The target is a bacterial microcompartment domain-containing protein from Clostridia. Its binding site combines a face of β-strands with an adjoining helix, and the binder is a 64-residue helical miniprotein.

Target sequence: MSYGAYGLVEVLGEANAVLVTDRMLKAADVEYVTQDTKCGGHALIFIGGSISAVTAAVESVKENPPCKVFQSAVISNPSQEMTDIVEMFRNR

Starting binder sequence: DVEKVIEKAKKIAKGAGSNPKDALEEVVKEFKKLLEDDDLDEETIDWILDTLPDIMIEIIKQMQ

In silico complex, binder last:
């Protein structure tokens, strides 16, 4: 099982992670995949979907951010290795 | 051996420059190979997985 793209978004704090995730899920037909919360409370959110859907979702939180977005990226056509690594994060 | 792979990945990330997508895929391949070692204990696997997002963020900074 693989997506056409992953979207990655970094925010500070769980409340901001929920807010940004909700915005992305409402902006396009994407799925929440996982997040990793780092030392210092930063969350890296992973969403998945088609390239166009993920792009739209990430752009929605960049153009009208509900909170500070530290980094964001769209990883199109992820390798199997990328997919496997993301699934390992998810299954922790 | 794990430390060697992590330092290699950090060098790849630092040198991403004009090809950050290629750097990201290279780092992911290195970590995937590392994590396929059946002799790793759970603590070591957790440590590896805790380290990878920092390296990914460093590369992502260079994408835009």
């Amino acid at each position: 099982m693989s997506y056409g793209a992953y979207g990655l978004v970094e925010v500070l704090g769980e409340a901001n992670a929920v807010l940004v995730t909700d915005r992305m899920l409402k902006a396009a037909d994407v799925e929440y995949v996982t997040q990793d919360t780092k030392c210092g409370g930063h969350a890296l959110i992973f969403i998945g979907g088609s390239i166009s859907a993920v792009t739209a979702a990430v752009e929605s939180v960049k153009e009208n951010p509900p909170c500070k977005v530290f980094q964001s990226a769209v990883i199109s056509n992820p390798s199997q290795e990328m997919t496997d690594i993301v699934e390992m994060f998810r299954n922790r | 051996d794990v430390e060697k792979v992590i330092e290699k990945a950090k060098k790849i990330a630092k040198g991403a420059g004009s090809n950050p997508k290629d750097a990201l895929e290279e780092v992911v391949k290195e970590f995937k190979k590392l994590l396929e070692d059946d002799d790793l204990d759970e603590e070591t696997i957790d440590w590896i997985l805790d380290t990878l997002p920092d390296i990914m963020i460093e590369i992502i900074k260079q994408m835009q």

The target's strands supply nonpolar Leu44, Phe46 and Ile75 and charged Glu10, Asp36 and Lys38. Its helix presents Met82, Ile85, Met88 and Phe89 alongside acidic Glu81 and Asp84, with Arg92 just beyond. The binder meets this surface with its second and third helices.

All structures and outcomes here are computed, not measured. Each candidate makes one substitution in the template, meaning the best design so far.

## Candidate 1: Lys32

Relative to the starting template, arginine in place of Lys32 makes the predicted interaction far weaker. This second-helix lysine forms a salt bridge with target Asp84 and lies against Glu81 and Ile85. Arginine keeps the bridge but leaves Glu81, and the binder's third helix rearranges its contacts, losing those from Leu52 and Met56 to target aromatic rings. The local changes alone hardly explain so large a drop.

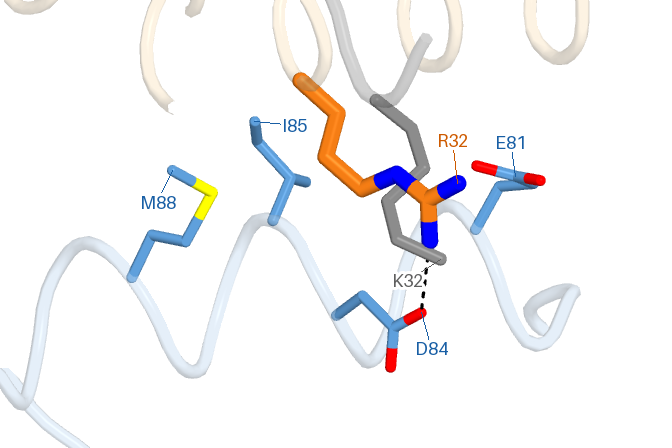
Arginine (orange) in place of binder Lys32 (gray), with target Glu81, Asp84, Ile85 and Met88 (blue). Here and below, any dashes link polar atoms that lie close in one sampled model; only those that persist from model to model count as bonds in the text.

## Candidate 2: Lys29

Tyrosine in place of Lys29 is predicted to be strongly affinity-lowering. The lysine, in the second helix, rests against target Glu81, whereas tyrosine finds no stable partner. Binder Leu24 and Val28 also lose nonpolar contacts, suggesting a disturbance along that helix.

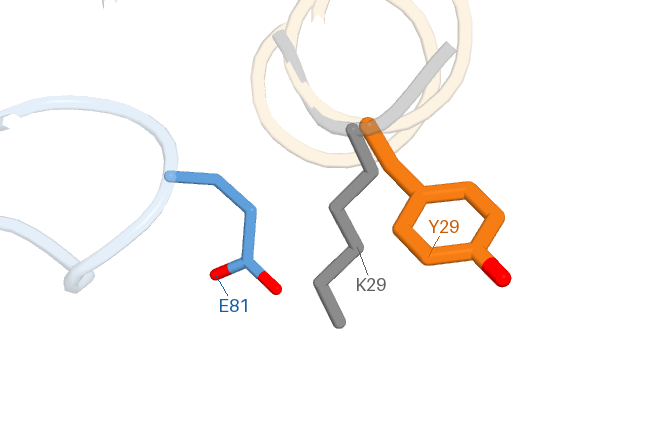
Tyrosine in place of binder Lys29, with target Glu81.

## Candidate 3: Leu35

With aspartate in place of Leu35, the modelled hold on the target is far looser than the template's. Leucine reaches from the second helix to target Met88; with aspartate, the binder cannot be placed reliably. A charge is probably costly in this nonpolar setting, whether to the interface or to the binder's own fold.

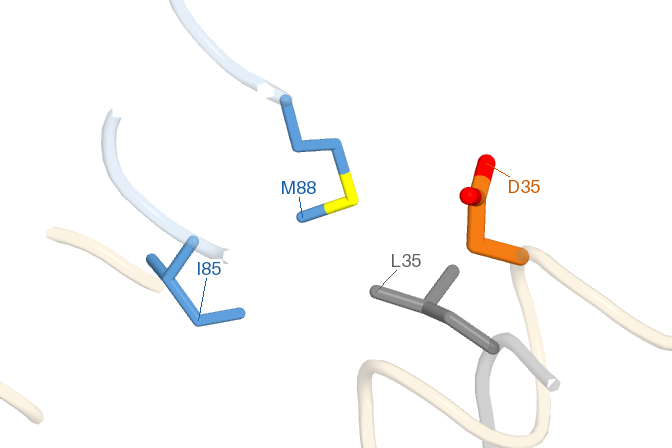
Aspartate in place of binder Leu35, with target Ile85 and Met88.

## Candidate 4: Leu49

Phenylalanine in place of Leu49 makes the predicted interaction stronger than the template's. The leucine, in the third helix, touches target Phe89 and Arg92. Phenylalanine keeps both and adds Met88, so the larger ring plausibly covers this end of the target helix more fully. Other contacts adjust: binder Lys32 also reaches target Met88, while binder Asp50 loses its salt bridge to target Arg92. This candidate becomes the template.

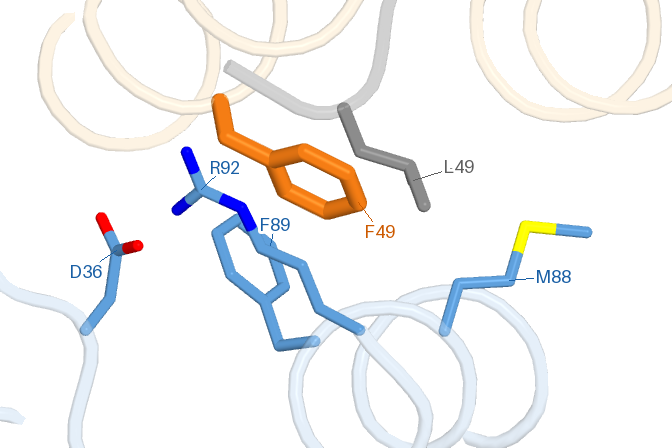
Phenylalanine in place of binder Leu49, with target Asp36, Met88, Phe89 and Arg92.

## Candidate 5: Lys32

Arginine in place of Lys32, now alongside Phe49, is predicted to preserve affinity. Both side chains lie against target Asp84 and Met88, but the salt bridge moves from Asp84 to Glu81, apparently an even trade. The contrast with candidate 1 shows that a substitution's effect can depend on the rest of the binder. The template keeps lysine.

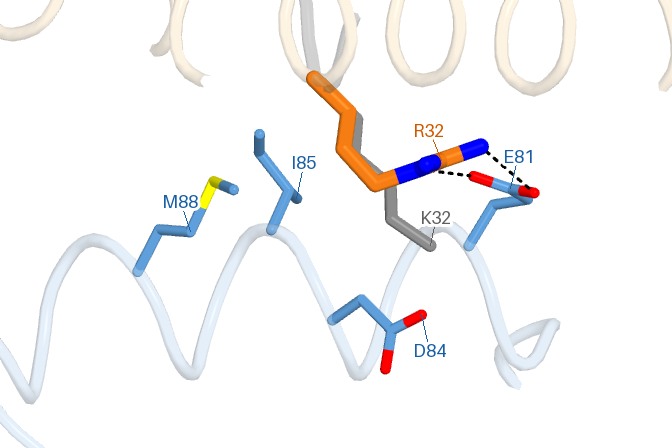
Arginine in place of binder Lys32, with target Glu81, Asp84, Ile85 and Met88.

## Candidate 6: Asp50

Judged against the template, tryptophan in place of Asp50 gives a looser computed hold. Although this third-helix aspartate sits near the like charge of target Asp36, it hydrogen-bonds to the backbone of target Cys39. Tryptophan leans on target Lys38 and Cys39 without that bond, and its bulk seems a poor replacement for the polar contact.

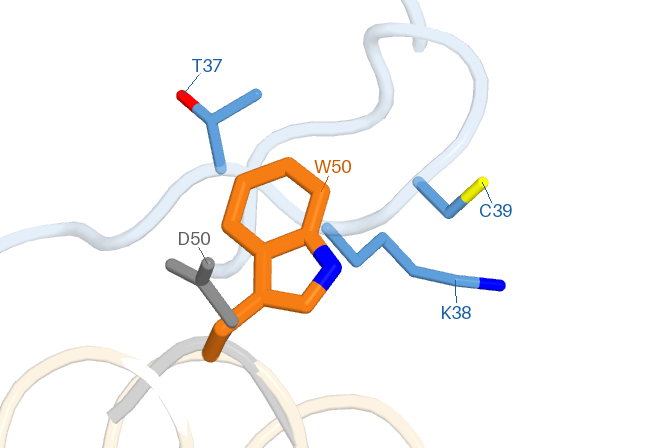
Tryptophan in place of binder Asp50, with target Thr37, Lys38 and Cys39 and the old binder overlaid on the new pose.

## Candidate 7: Lys61

Isoleucine in place of Lys61 makes the predicted interaction neither stronger nor weaker. Late in the third helix, lysine only grazes target Gln71 and Ser72. Isoleucine settles against Gln71, but gains and losses elsewhere may cancel; binder Asp46, for example, loses its salt bridge to target Arg92. The template is unchanged.

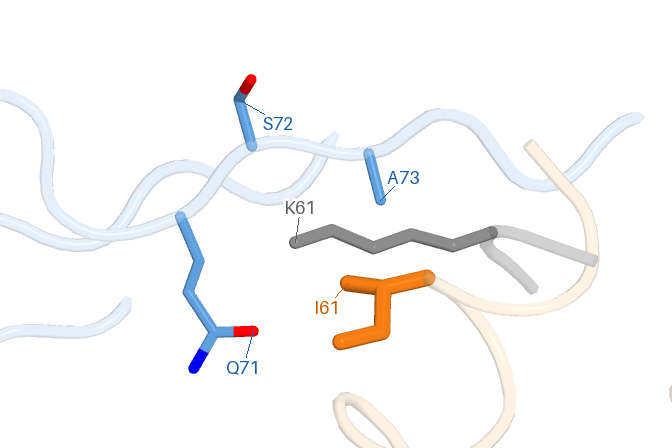
Isoleucine in place of binder Lys61, with target Gln71, Ser72 and Ala73.

## Candidate 8: Phe49

Proline in place of Phe49 is expected to lower affinity sharply. The ring that meets target Met88, Phe89 and Arg92 is gone, and no dependable binding arrangement emerges. Proline also lacks the amide hydrogen used in helical hydrogen bonding, so distortion of the third helix may compound the loss.

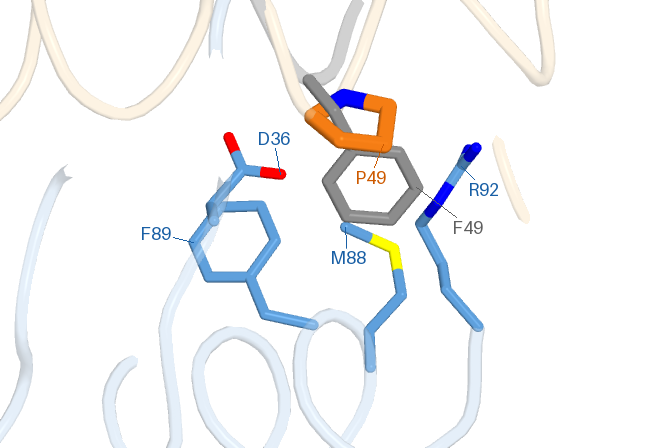
Proline in place of binder Phe49, with target Asp36, Met88, Phe89 and Arg92.

## Candidate 9: Lys61

With glutamine in place of Lys61, the modelled hold is neither firmer nor looser. Glutamine replaces lysine's glancing contacts with a hydrogen bond to the backbone of target Ser72. At an interface edge, such a bond may be worth little more than one to water. Lysine stays.

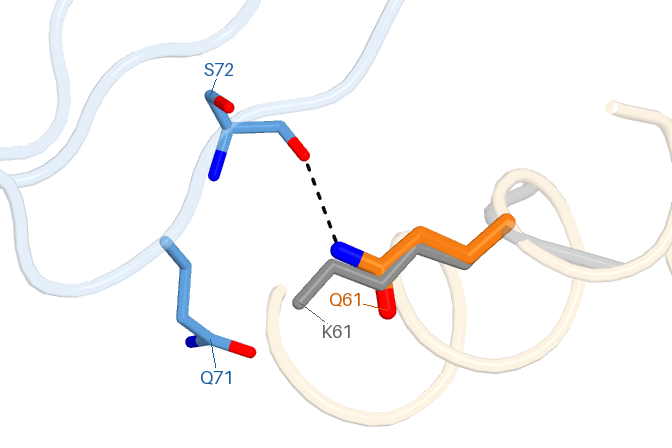
Glutamine in place of binder Lys61, with target Gln71 and Ser72.

## Candidate 10: Asp54

Relative to the template, arginine in place of Asp54 weakens the predicted interaction. This third-helix aspartate, though close to target Glu10, forms a salt bridge with target Lys38 and a hydrogen bond with Gln71. Arginine loses both and sets a positive charge beside Lys38, probably turning attraction into repulsion.

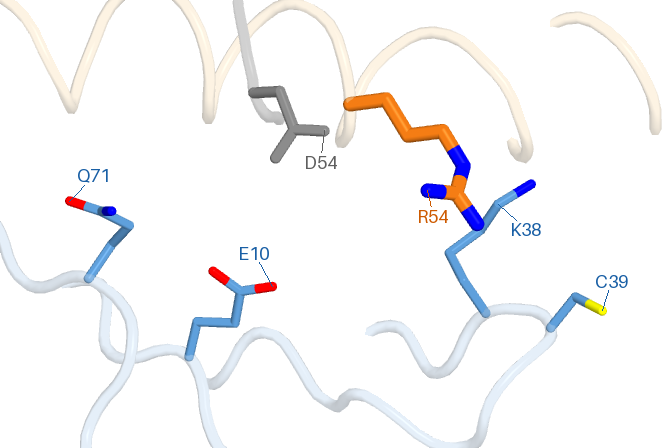
Arginine in place of binder Asp54, with target Glu10, Lys38, Cys39 and Gln71.

## Candidate 11: Pro53

Arginine in place of Pro53 is predicted to be strongly affinity-enhancing. Proline, midway along the third helix, makes only nonpolar contacts, with target Leu44 and Phe89. Arginine retains these and extends across the target's strands, lying against Lys38, forming salt bridges with Glu10 and Asp36, and hydrogen-bonding to the backbones of Asp36 and His42.

Its hydrocarbon stem appears to suit the nonpolar surface while its charged tip satisfies the acids. Removing proline may also steady the helix, an effect this comparison cannot separate. Binder Leu52 and Met56 gain contacts with target Met88 and Phe46, respectively, although the second helix gives up some of its own. This candidate becomes the template, carrying Phe49 and Arg53.

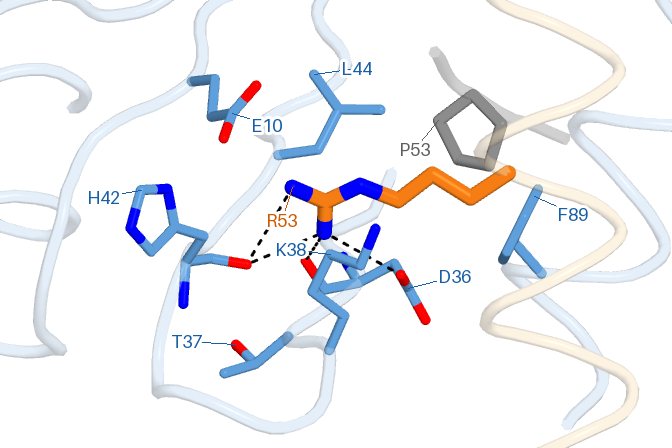
Arginine in place of binder Pro53, with target Glu10, Asp36, Lys38, His42, Leu44 and Phe89.

## Candidate 12: Asp50

Judged against the new template, tryptophan in place of Asp50 gives a far looser predicted hold. Tryptophan keeps the aspartate's contact with target Lys38 but again forfeits the hydrogen bond to the Cys39 backbone. Binder Lys32 also leaves target Met88. Losses in both backgrounds suggest that the aspartate's bond matters more than its unfavorable nearness to target Asp36.

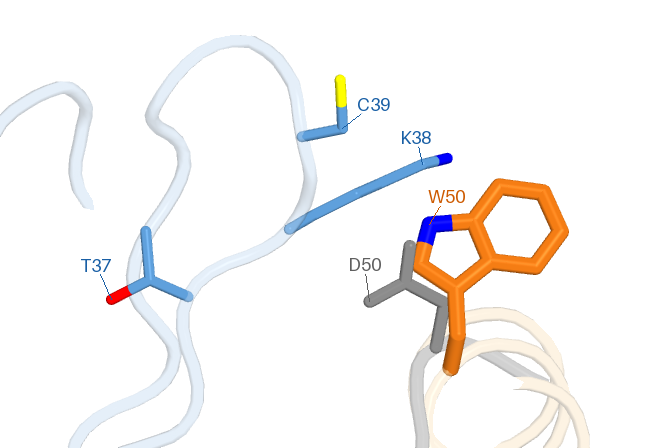
Tryptophan in place of binder Asp50, with target Thr37, Lys38 and Cys39.

## Candidate 13: Val28

Isoleucine in place of Val28 makes the computed interaction far weaker. Valine, in the second helix, nestles against target Glu81, Asp84 and Ile85. Isoleucine touches Met82 instead of Asp84, and the binder shifts on the target. The fit may be too close to accept even one extra carbon.

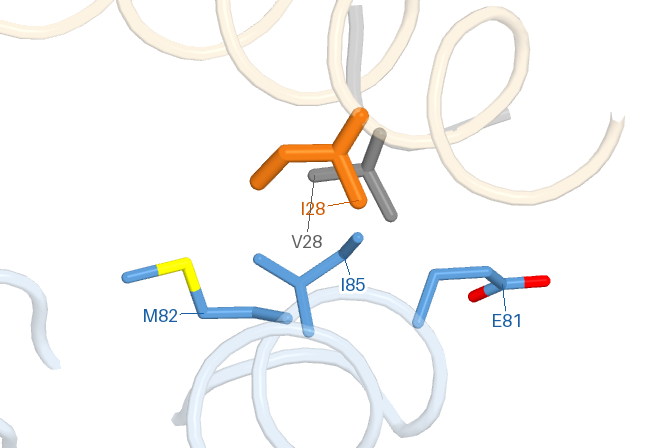
Isoleucine in place of binder Val28, with target Glu81, Met82 and Ile85 and the old binder overlaid on the new pose.

## Candidate 14: Val28

Alanine in place of Val28 is predicted to be affinity-lowering. It too exchanges target Asp84 for Met82 as the binder moves. Since both a larger and a smaller side chain displace the binder, crowding cannot be the whole explanation. Valine's size and shape probably set the spacing between the facing helices.

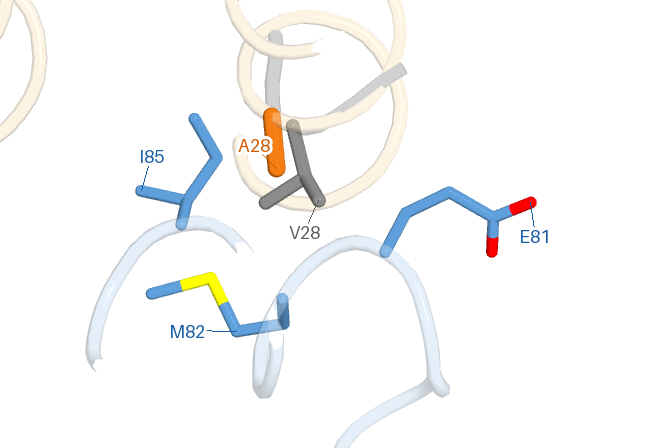
Alanine in place of binder Val28, with target Glu81, Met82 and Ile85 and the old binder overlaid on the new pose.

## Candidate 15: Lys32

With arginine in place of Lys32, now alongside both Phe49 and Arg53, the modelled hold is about as firm as the template's. Either side chain forms a salt bridge with target Asp84 and rests against Met88, so they appear interchangeable in this background. Lysine is retained.

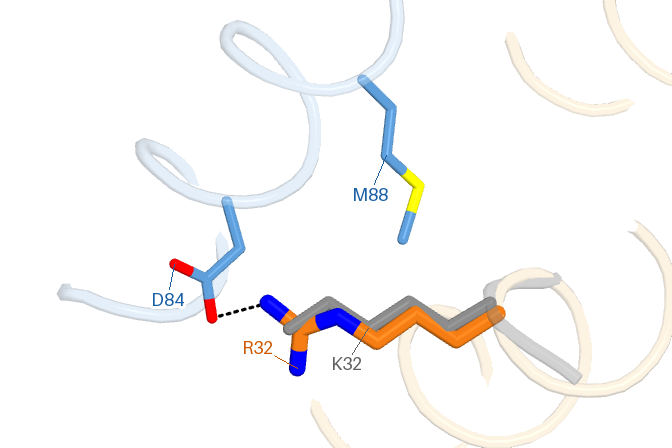
Arginine in place of binder Lys32, with target Asp84 and Met88.

## Candidate 16: Ile57

Valine in place of Ile57 leaves the predicted interaction neither stronger nor weaker. From this third-helix position, both residues merely brush target Leu44 and Gln71, so shortening the side chain presumably sacrifices little. The template keeps isoleucine.

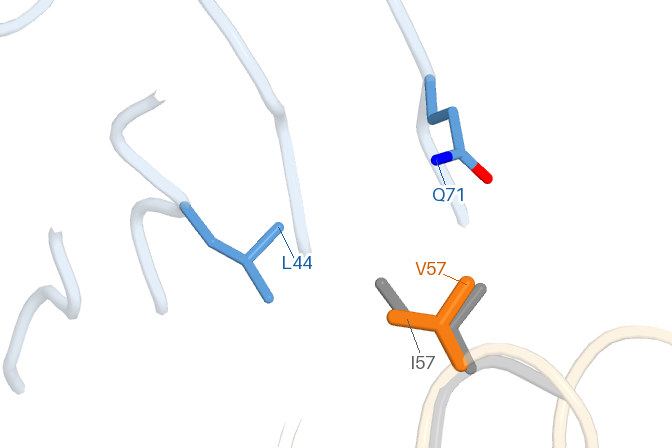
Valine in place of binder Ile57, with target Leu44 and Gln71.

## Candidate 17: Leu24

Isoleucine in place of Leu24 is expected to lower affinity. The second-helix leucine contacts target Glu81 and Met82. Isoleucine trades Met82 for Ile85, and binder Val28 loses touch with target Glu81. The isomers are equal in size, so branching nearer the backbone likely accounts for the poorer fit.

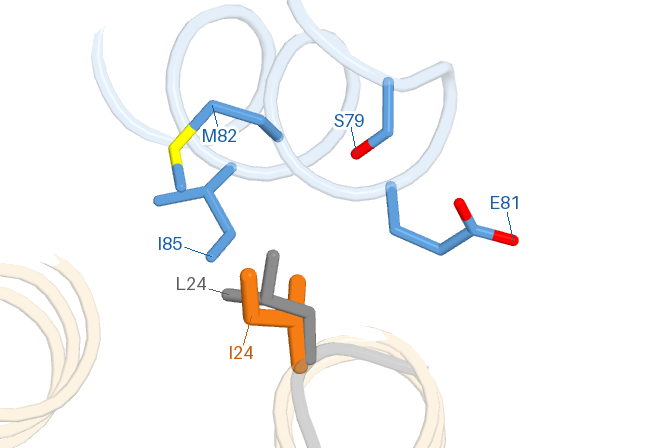
Isoleucine in place of binder Leu24, with target Ser79, Glu81, Met82 and Ile85.

## Candidate 18: Asp50

Judged against the template, proline in place of Asp50 loosens the computed hold. Proline gives up the contacts with target Lys38 and Cys39 and only skims Asp36 and Arg92. The binder shifts, and its Asp46 loses the salt bridge to target Arg92. As with tryptophan, the missing hydrogen bond is a plausible cause, perhaps joined here by helix strain.

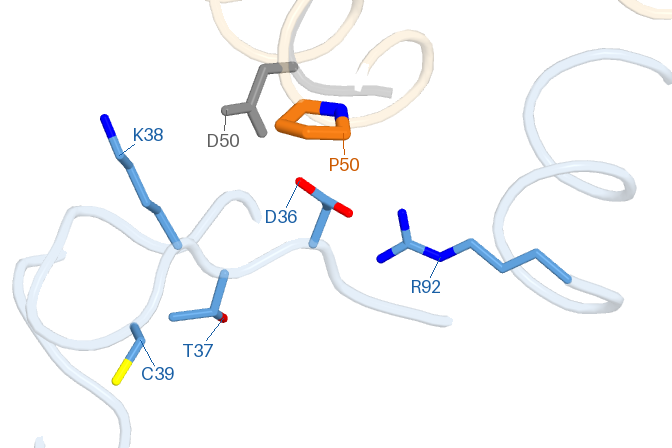
Proline in place of binder Asp50, with target Asp36, Thr37, Lys38, Cys39 and Arg92.

## The resulting design

The best design is candidate 11, with phenylalanine in place of Leu49 and arginine in place of Pro53. Its interface is modelled with confidence, and its predicted binding is far better than the starting design's.

Final binder sequence: DVEKVIEKAKKIAKGAGSNPKDALEEVVKEFKKLLEDDDLDEETIDWIFDTLRDIMIEIIKQMQ

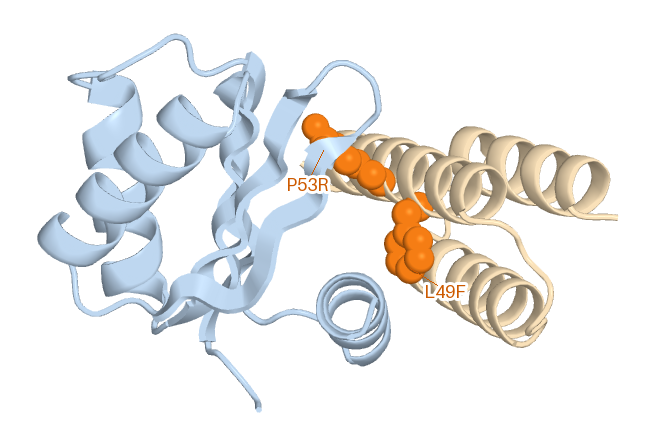
The final complex, with the target pale blue, the binder pale orange and the substituted Phe49 and Arg53 side chains as orange spheres.

On the binder's third helix, the predictions favor an aromatic ring at position 49, against target Met88, Phe89 and Arg92, and arginine at 53, reaching target Glu10 and Asp36. They favor keeping aspartate at 50 for the target's Cys39 backbone and at 54 for its Lys38. Binder Leu52, Met56 and Ile60 cover the nonpolar surface, and binder Asp46 pairs with target Arg92, though no candidate tests these directly.

On the second helix, the predictions favor the particular shapes of Leu24 and Val28 against the target helix, and a positive charge at 32 beside target Asp84, with lysine the safer choice across backgrounds. Binder positions 57 and 61 tolerate the substitutions tried without benefiting. The changes predicted to be worth avoiding are proline at 49 or 50, tryptophan at 50, charge reversal at 54, aspartate at 35, tyrosine at 29, and even modest reshaping at 24 or 28.